Q: The target is an RNA methyltransferase from the Parcubacteria group: MAQRQVAVVLPSIRSAHNTGSFFRTADAAGVSKIYLAGYTAPPPHPHVLKVSLGAEESVPWEYCADPIDLATKLCDEGYQSVGVELTDYSVDFRKANYSDKVALWFGNEIHGLSPELQQLMDMMVKIPMHGLKESLNVSVAGGVMIYHVTHY

The starting binder is this nanobody: QVQLVESGGGLVQAGGSLRLSCAASGRTLRLSAMGWFRQAQGKEREFVATIDLNISELYYTNSVKGRFTISRDDATNTVYLQMNSLKPEDTAIYYCAAARRPRGLDPRDAAKYNYWGQGTQVTVSS

Computed backbone of the complex, before any changes:
């Protein structure tokens, strides 16, 4: 009843290992679909498969070359697009209001989400950092966000 | 293209009540904030009451706390301002405002809001 329909969007993930990790998390949490864009390497890339361990066959996914077009498409399909990133404008992920249909966007490991993509997000959320590190690995942030939004 | 239409204004005696409503139409699926500002003749536009829709937080200017209540109908993207115990000092044009994008601006700051209605006059006679 309380479980949301959640899609995951990876517009420019550099590491195929991180992409593969997202497939495993998505399978475990019951994510509806993964969207890959830009230069994010999709299956059957060997390093994706090495980490995803078959999850790419259970989780629906598709590739879309232009992440800007993808954001528009998801908006037209009724998704709330939520960017996950530490910005001055991001709200604590636990305080945010999520819709029944959410697309979670995870940005490039170095550069995050482009300014153009941030302008297309309905909401920006962050995982507050309480220790010495300034950020989490993107696949680790994925695990936190995907479970929270899908099941909480 | 978000369009905001205010209604419910009018003339009322001091101590009376009015309820303003603001219906948002167009591309309104994901508004981040909505609320009310007012402008008395010869004065600058001032904050009255707003809602941060992303975290469900309500904000009121001090002079209306306890008298005005802002609320929202999620299904219709309509925001209401229930105004009780009205005073002559509440006389103003009341504007509905809305914002779509996450921005670092304070929900009480007019600069946060991208969309504005044409306003509805509220006049409180003594």
């Amino acid at each position: 009843m309380a479980q949301r329909q959640v899609a995951v969007v990876l517009p420019s993930i550099r590491s195929a290992h991180n992409t593969g990790s997202f497939f495993r998390t998505a399978d475990a949490a019951g994510v509806s679909k993964i969207y890959l864009a830009g230069y994010t390497a999709p299956p059957p890339h060997p390093h994706v498969l090495k980490v995803s361990l078959g999850a790419e066959e259970s989780v629906p996914w598709e590739y879309c070359a232009d992440p800007i077009d993808l954001a528009t498409k998801l908006c037209d399909e009724g998704y709330q697009s939520v960017g996950v990133e530490l910005t001055d404008y991001s709200v604590d992920f636990r305080k945010a209001n999520y819709s029944d249909k959410v697309a979670l966007w995870f940005g490039n490991e170095i550069h995050g989400l482009s300014p153009e993509l941030q302008q297309l997000m309905d909401m920006m959320v962050k995982i507050p950092m309480h220790g010495l590190k300034e950020s989490l690995n993107v696949s680790v942030a994925g695990g936190v966000m995907i479970y929270h939004v899908t099941h909480y | 293209q978000v369009q905001l239409v205010e209604s419910g204004g009018g003339l009322v005696q001091a101590g009376g009540s009015l309820r303003l409503s603001c219906a948002a139409s167009g591309r309104t699926l994901r508004l981040s904030a909505m609320g009310w500002f007012r402008q008395a003749q010869g004065k600058e536009r001032e904050f009255v009451a707003t809602i941060d829709l992303n975290i469900s937080e309500l904000y009121y200017t001090n002079s209306v706390k306890g008298r005005f209540t802002i609320s929202r109908d999620d299904a219709t993207n309509t925001v209401y301002l229930q105004m009780n115990s009205l005073k002559p000092e509440d006389t103003a044009i009341y504007y509905c405002a809305a914002a779509r994008r996450p921005r670092g601006l304070d929900p009480r700051d007019a600069a946060k809001y991208n969309y504005w209605g044409q306003g509805t006059q509220v006049t409180v006679s003594s």

A: All structures and changes in binding described here are predictions, not measurements.

Q: The starting design is the first reference, with sequential rather than antibody numbering. Would you expect P102N with D109T to help it engage the target?

A: Yes, the pair should help, and this mutant becomes the reference. In the binder's CDR3, P102 rests against target M123, whereas N102 has no stable contact, and neither does position 109 before or after. The contacts don't explain the gain.

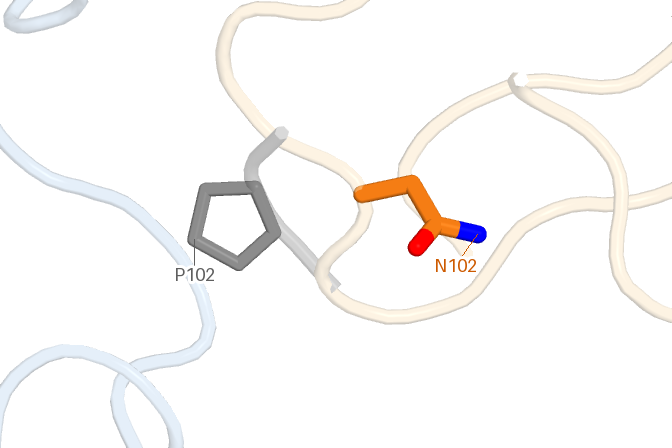
P102N, with the old side chain gray and the new one orange; target residues, blue in close-ups, are too distant to appear here. Only one of the repeated predictions is pictured each time, with dashes for its possible hydrogen bonds; the text counts only contacts that most of the models share.

Q: Can you tell me whether R30I with R103L improves or worsens binding?

A: It worsens predicted binding greatly. In the reference, R30 of CDR1 hydrogen-bonds to the target's G78 backbone and lies against Q80 and D122. R103 of CDR3 contacts target Y89 and M124 and bonds to the backbones of Q118 and M121. The mutant cannot be placed reliably, and either substitution could be responsible.

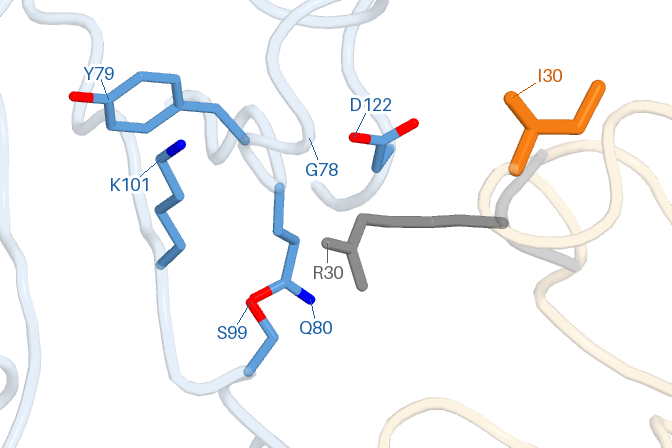
R30I beside target G78, Q80 and D122.

Q: I need a binder at least as good as the reference. Does R30I alone clear that bar?

A: No, it is predicted to fall far short, again without a reliable pose. This substitution is therefore damaging even without R103L. Isoleucine's side chain cannot bond to target G78, and probably suits the polar Q80 and D122 poorly.

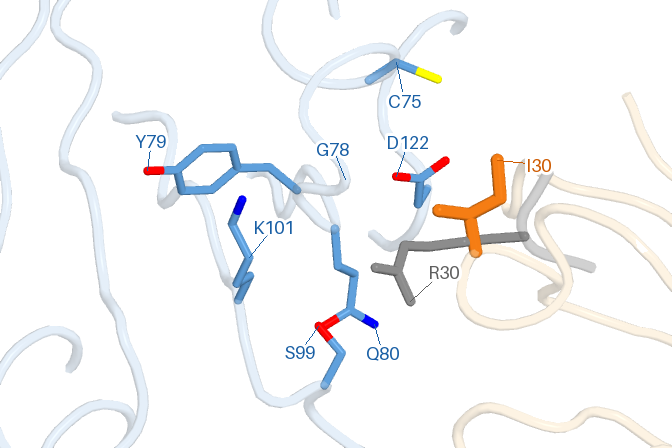
R30I near target C75, G78, Q80 and D122.

Q: Would you expect R103Q to help?

A: Yes, it should, and it joins the reference. Glutamine keeps the contacts with target Y89 and M124, adds M123, and hydrogen-bonds to the backbone of M124 instead of Q118 and M121. A shorter, uncharged side chain may fit this largely hydrophobic patch better.

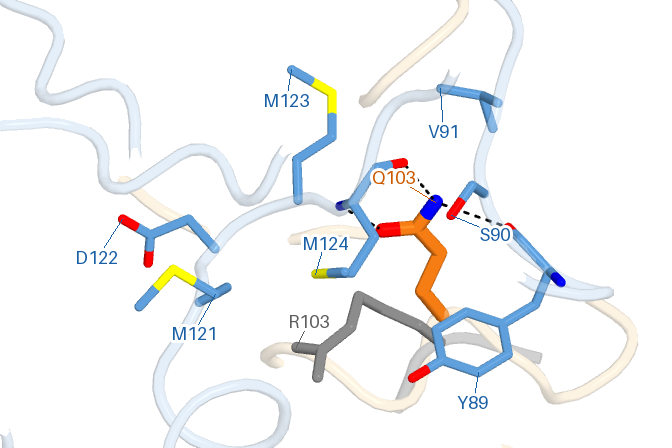
R103Q with target Y89, M123 and M124.

Q: Does combining Q103L, A110L and N114D improve or worsen binding?

A: It improves predicted binding, and all three are carried forward. Binder L103 gives up target M124 and nestles against Y89, D122 and M123, while positions 110 and 114 of CDR3 still make no lasting contact. Binder R101 also gains a salt bridge to target D122. Leucine plausibly suits the patch, but no single substitution can take the credit.

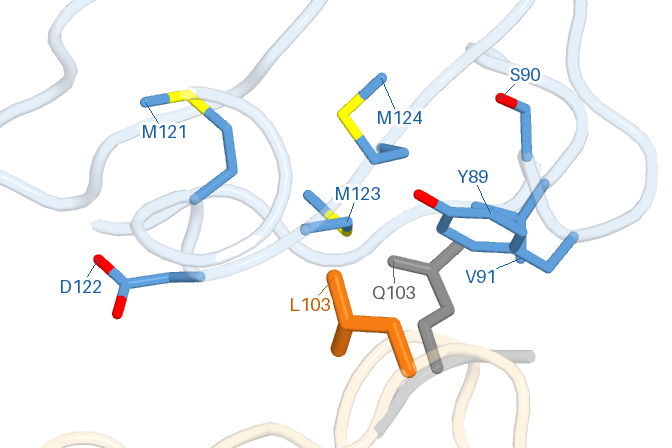
Q103L with target Y89, D122, M123 and M124.

Q: Is R101G at least as good as this new reference?

A: No, it is predicted to be far worse. Besides its salt bridge, binder R101 leans on target L120 and bonds to its backbone. Glycine only grazes M121 and D122, and the binder shifts. Its N102 picks up target Y89, but its L103 loses Y89 and D122, and its N54 loses a bond to the D122 backbone. The arginine seems to anchor the loop.

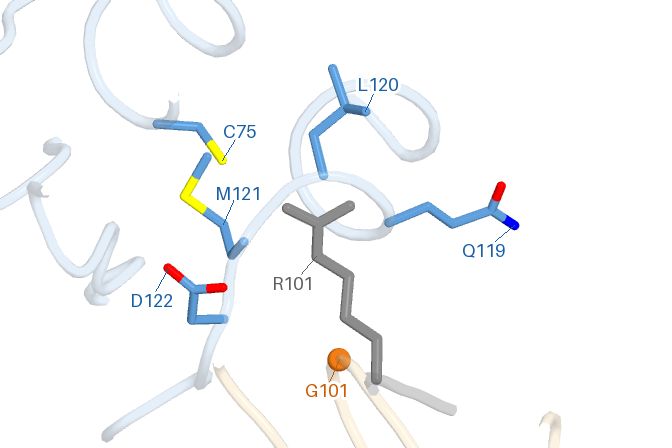
R101G near target L120, M121 and D122.

Q: Should I expect I55Y to help engagement?

A: No, it should hinder it severely. I55 in CDR2 sits against target V91. Tyrosine keeps that contact, adds A96 and M123, and bonds to the M124 backbone. These added contacts don't explain the loss, though the ring may be too bulky here.

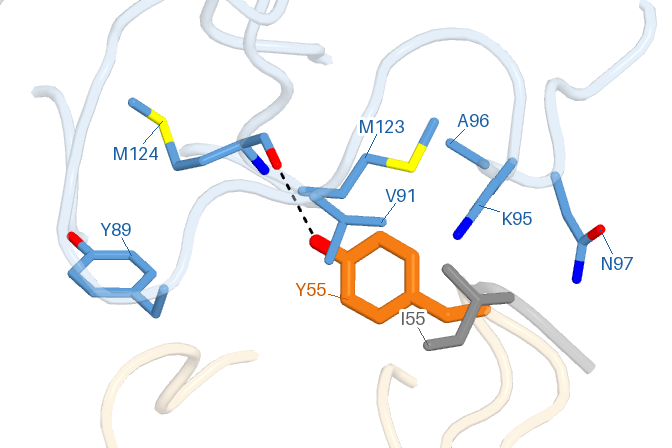
I55Y among target V91, A96, M123 and M124.

Q: Can you tell me which way N54L with R101Y moves binding?

A: The prediction is much worse. In CDR2, L54 retains the main-chain bonds to target N97 and the contact with M123, but loses asparagine's bond to the D122 backbone. Binder Y101 merely brushes target Q119, giving up L120 and D122. Given R101G, losing the arginine is a likely cause, although N54L may contribute.

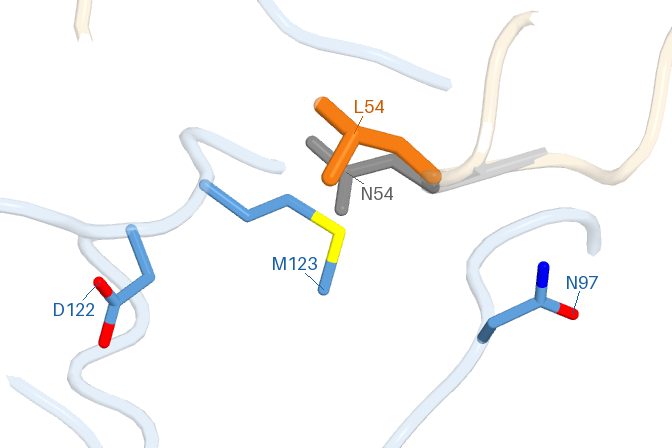
N54L beside target N97, D122 and M123.

Q: I need to match the reference or beat it. Does I55Y with L103E manage that?

A: No, it is expected to fall far short. No trustworthy pose shows what replaces binder I55's contact with target V91, or L103's with Y89, D122 and M123. Glutamate might be repelled by target D122, but I55Y already does badly alone.

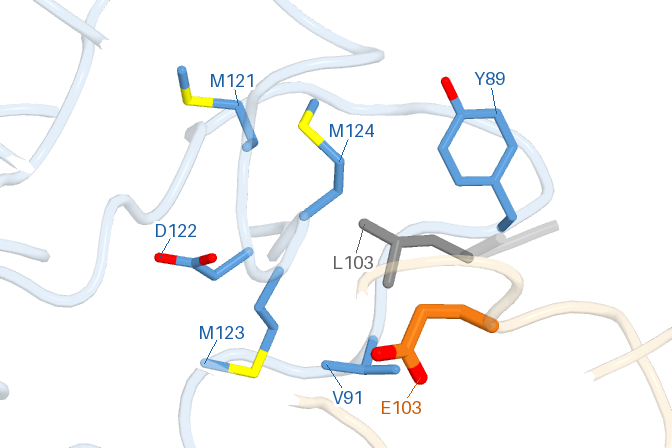
L103E near target Y89, D122 and M123.

Q: Would you expect R30Q to help?

A: No, it should hinder engagement. Glutamine still lies against target Q80 and D122, and bonds to the backbone of Y79 instead of G78. Binder R27 gains a salt bridge to target D76, which apparently doesn't compensate. Arginine's reach or charge probably matters at position 30.

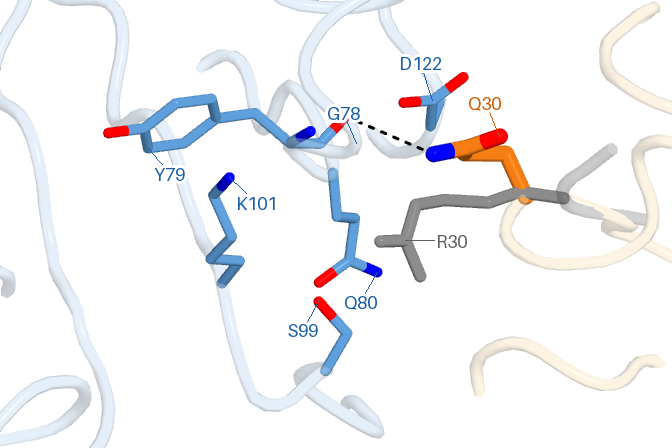
R30Q with target G78, Y79, Q80 and D122.

Q: Does R30Q with L103V improve binding or worsen it?

A: It worsens predicted binding sharply, leaving the pose uncertain. The drop exceeds that for R30Q alone, suggesting that valine, at least in this pairing, is too short to replace leucine against target Y89, D122 and M123.

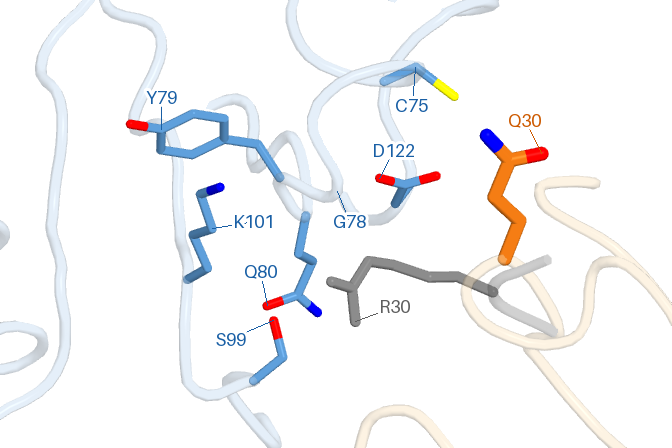
R30Q near target C75, G78, Q80 and D122.

Q: Does a mutant with S56R, R101L and G104H measure up to the reference?

A: No, it is predicted to fall well below. In the reference, binder S56 hydrogen-bonds to target N97, binder R101 holds L120 and D122, and binder G104 skims Y89. The mutant has no dependable pose. Leucine cannot form the salt bridge, but the three effects can't be separated.

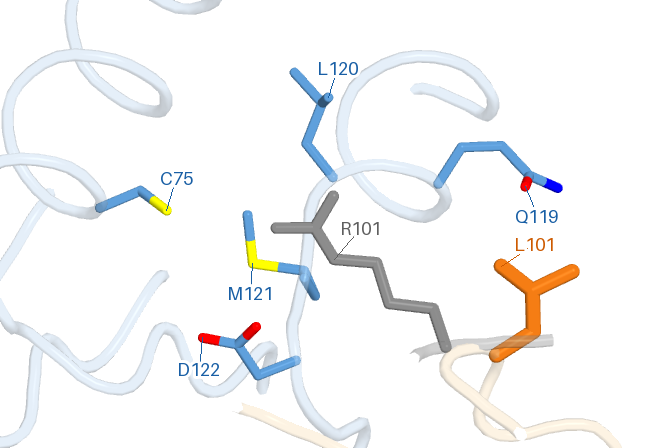
R101L near target Q119, L120 and D122.

Q: Would you expect R100K, R101I and L103Y together to help?

A: No, they should hinder engagement badly. Binder R100 only grazes target C75, whereas R101 and L103 supply CDR3's main contacts, so their replacement is the likelier cause. The mutant's placement is too uncertain to say more.

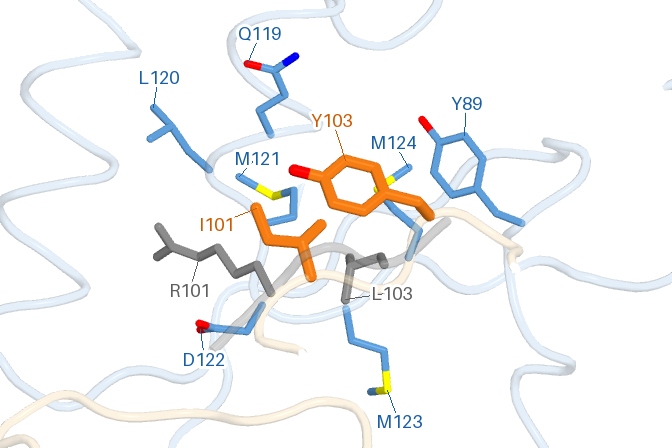
L103Y and R101I with target Y89, L120, D122 and M123.

Q: Can you tell me whether I55V, S56N and R101S together improve or worsen binding?

A: They worsen computed binding greatly. Binder V55 still meets target V91, but N56 loses serine's bond to target N97, and binder N54 loses a main-chain bond to it too. S101 scarcely reaches target Q119. Both loops seem to loosen their hold.

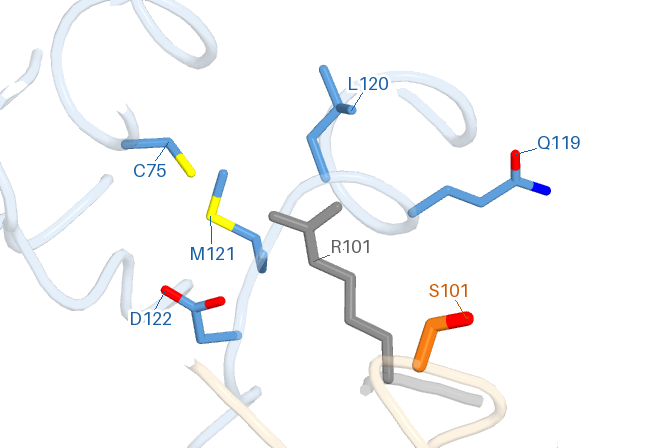
R101S near target Q119, L120 and D122.

Q: With the reference as the bar, does R30S with G104D clear it?

A: No, it is predicted to miss widely. Binder S30 loses target G78 and Q80 and hardly reaches D122. Binder D104 settles against target Y89, but the pose moves, separating binder R101 from L120 and breaking binder N54's bond to D122. Shortening residue 30 is a plausible cause, though G104D may share the blame.

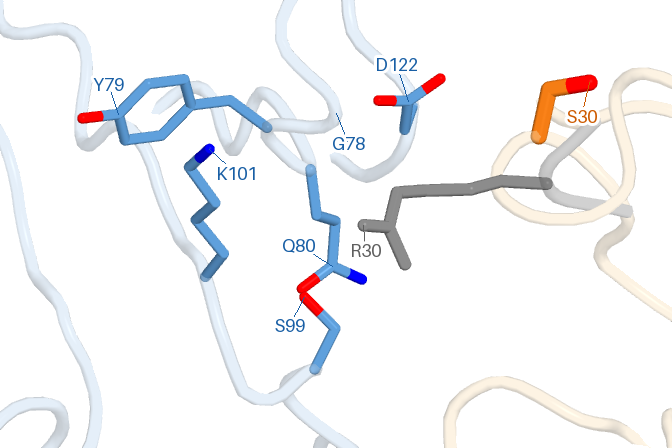
R30S beside target G78, Q80 and D122.

Q: Which design comes out best overall?

A: The one carrying P102N, R103L, D109T, A110L and N114D. It is predicted to bind far better than the start, with moderate confidence in its interface: QVQLVESGGGLVQAGGSLRLSCAASGRTLRLSAMGWFRQAQGKEREFVATIDLNISELYYTNSVKGRFTISRDDATNTVYLQMNSLKPEDTAIYYCAAARRNLGLDPRTLAKYDYWGQGTQVTVSS

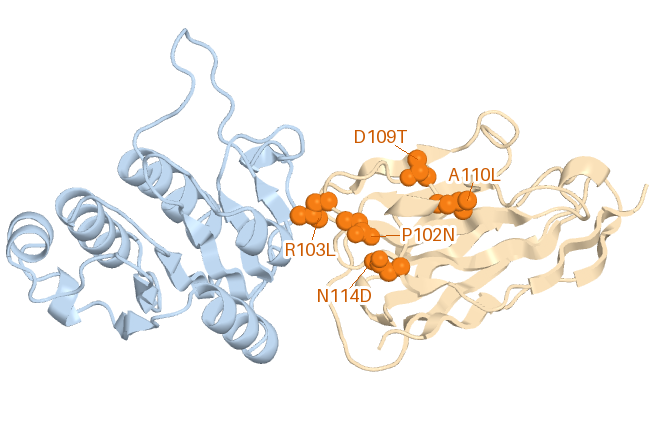
The final complex, with the target pale blue, the binder pale orange and side chains that differ from the start as orange spheres.

Q: What does this target want from a binder?

A: The predictions favor long, positive side chains around target D122: binder R30, which also reaches the G78 backbone, and binder R101, which forms the salt bridge and holds L120. At binder position 103, they favor a medium-sized, uncharged residue against target Y89 and M123. Glutamine beats arginine there, and leucine appears in the best design, though it arrives with other substitutions.

In CDR2, they favor keeping the main-chain bonds from L53 and N54 to target N97, the small polar side chains of N54 and S56, and the aliphatic I55 against target V91. They argue most clearly against replacing R30 or R101, or putting tyrosine at 55. Glutamate, valine and tyrosine at 103 are also suspect, but that evidence comes only from combinations.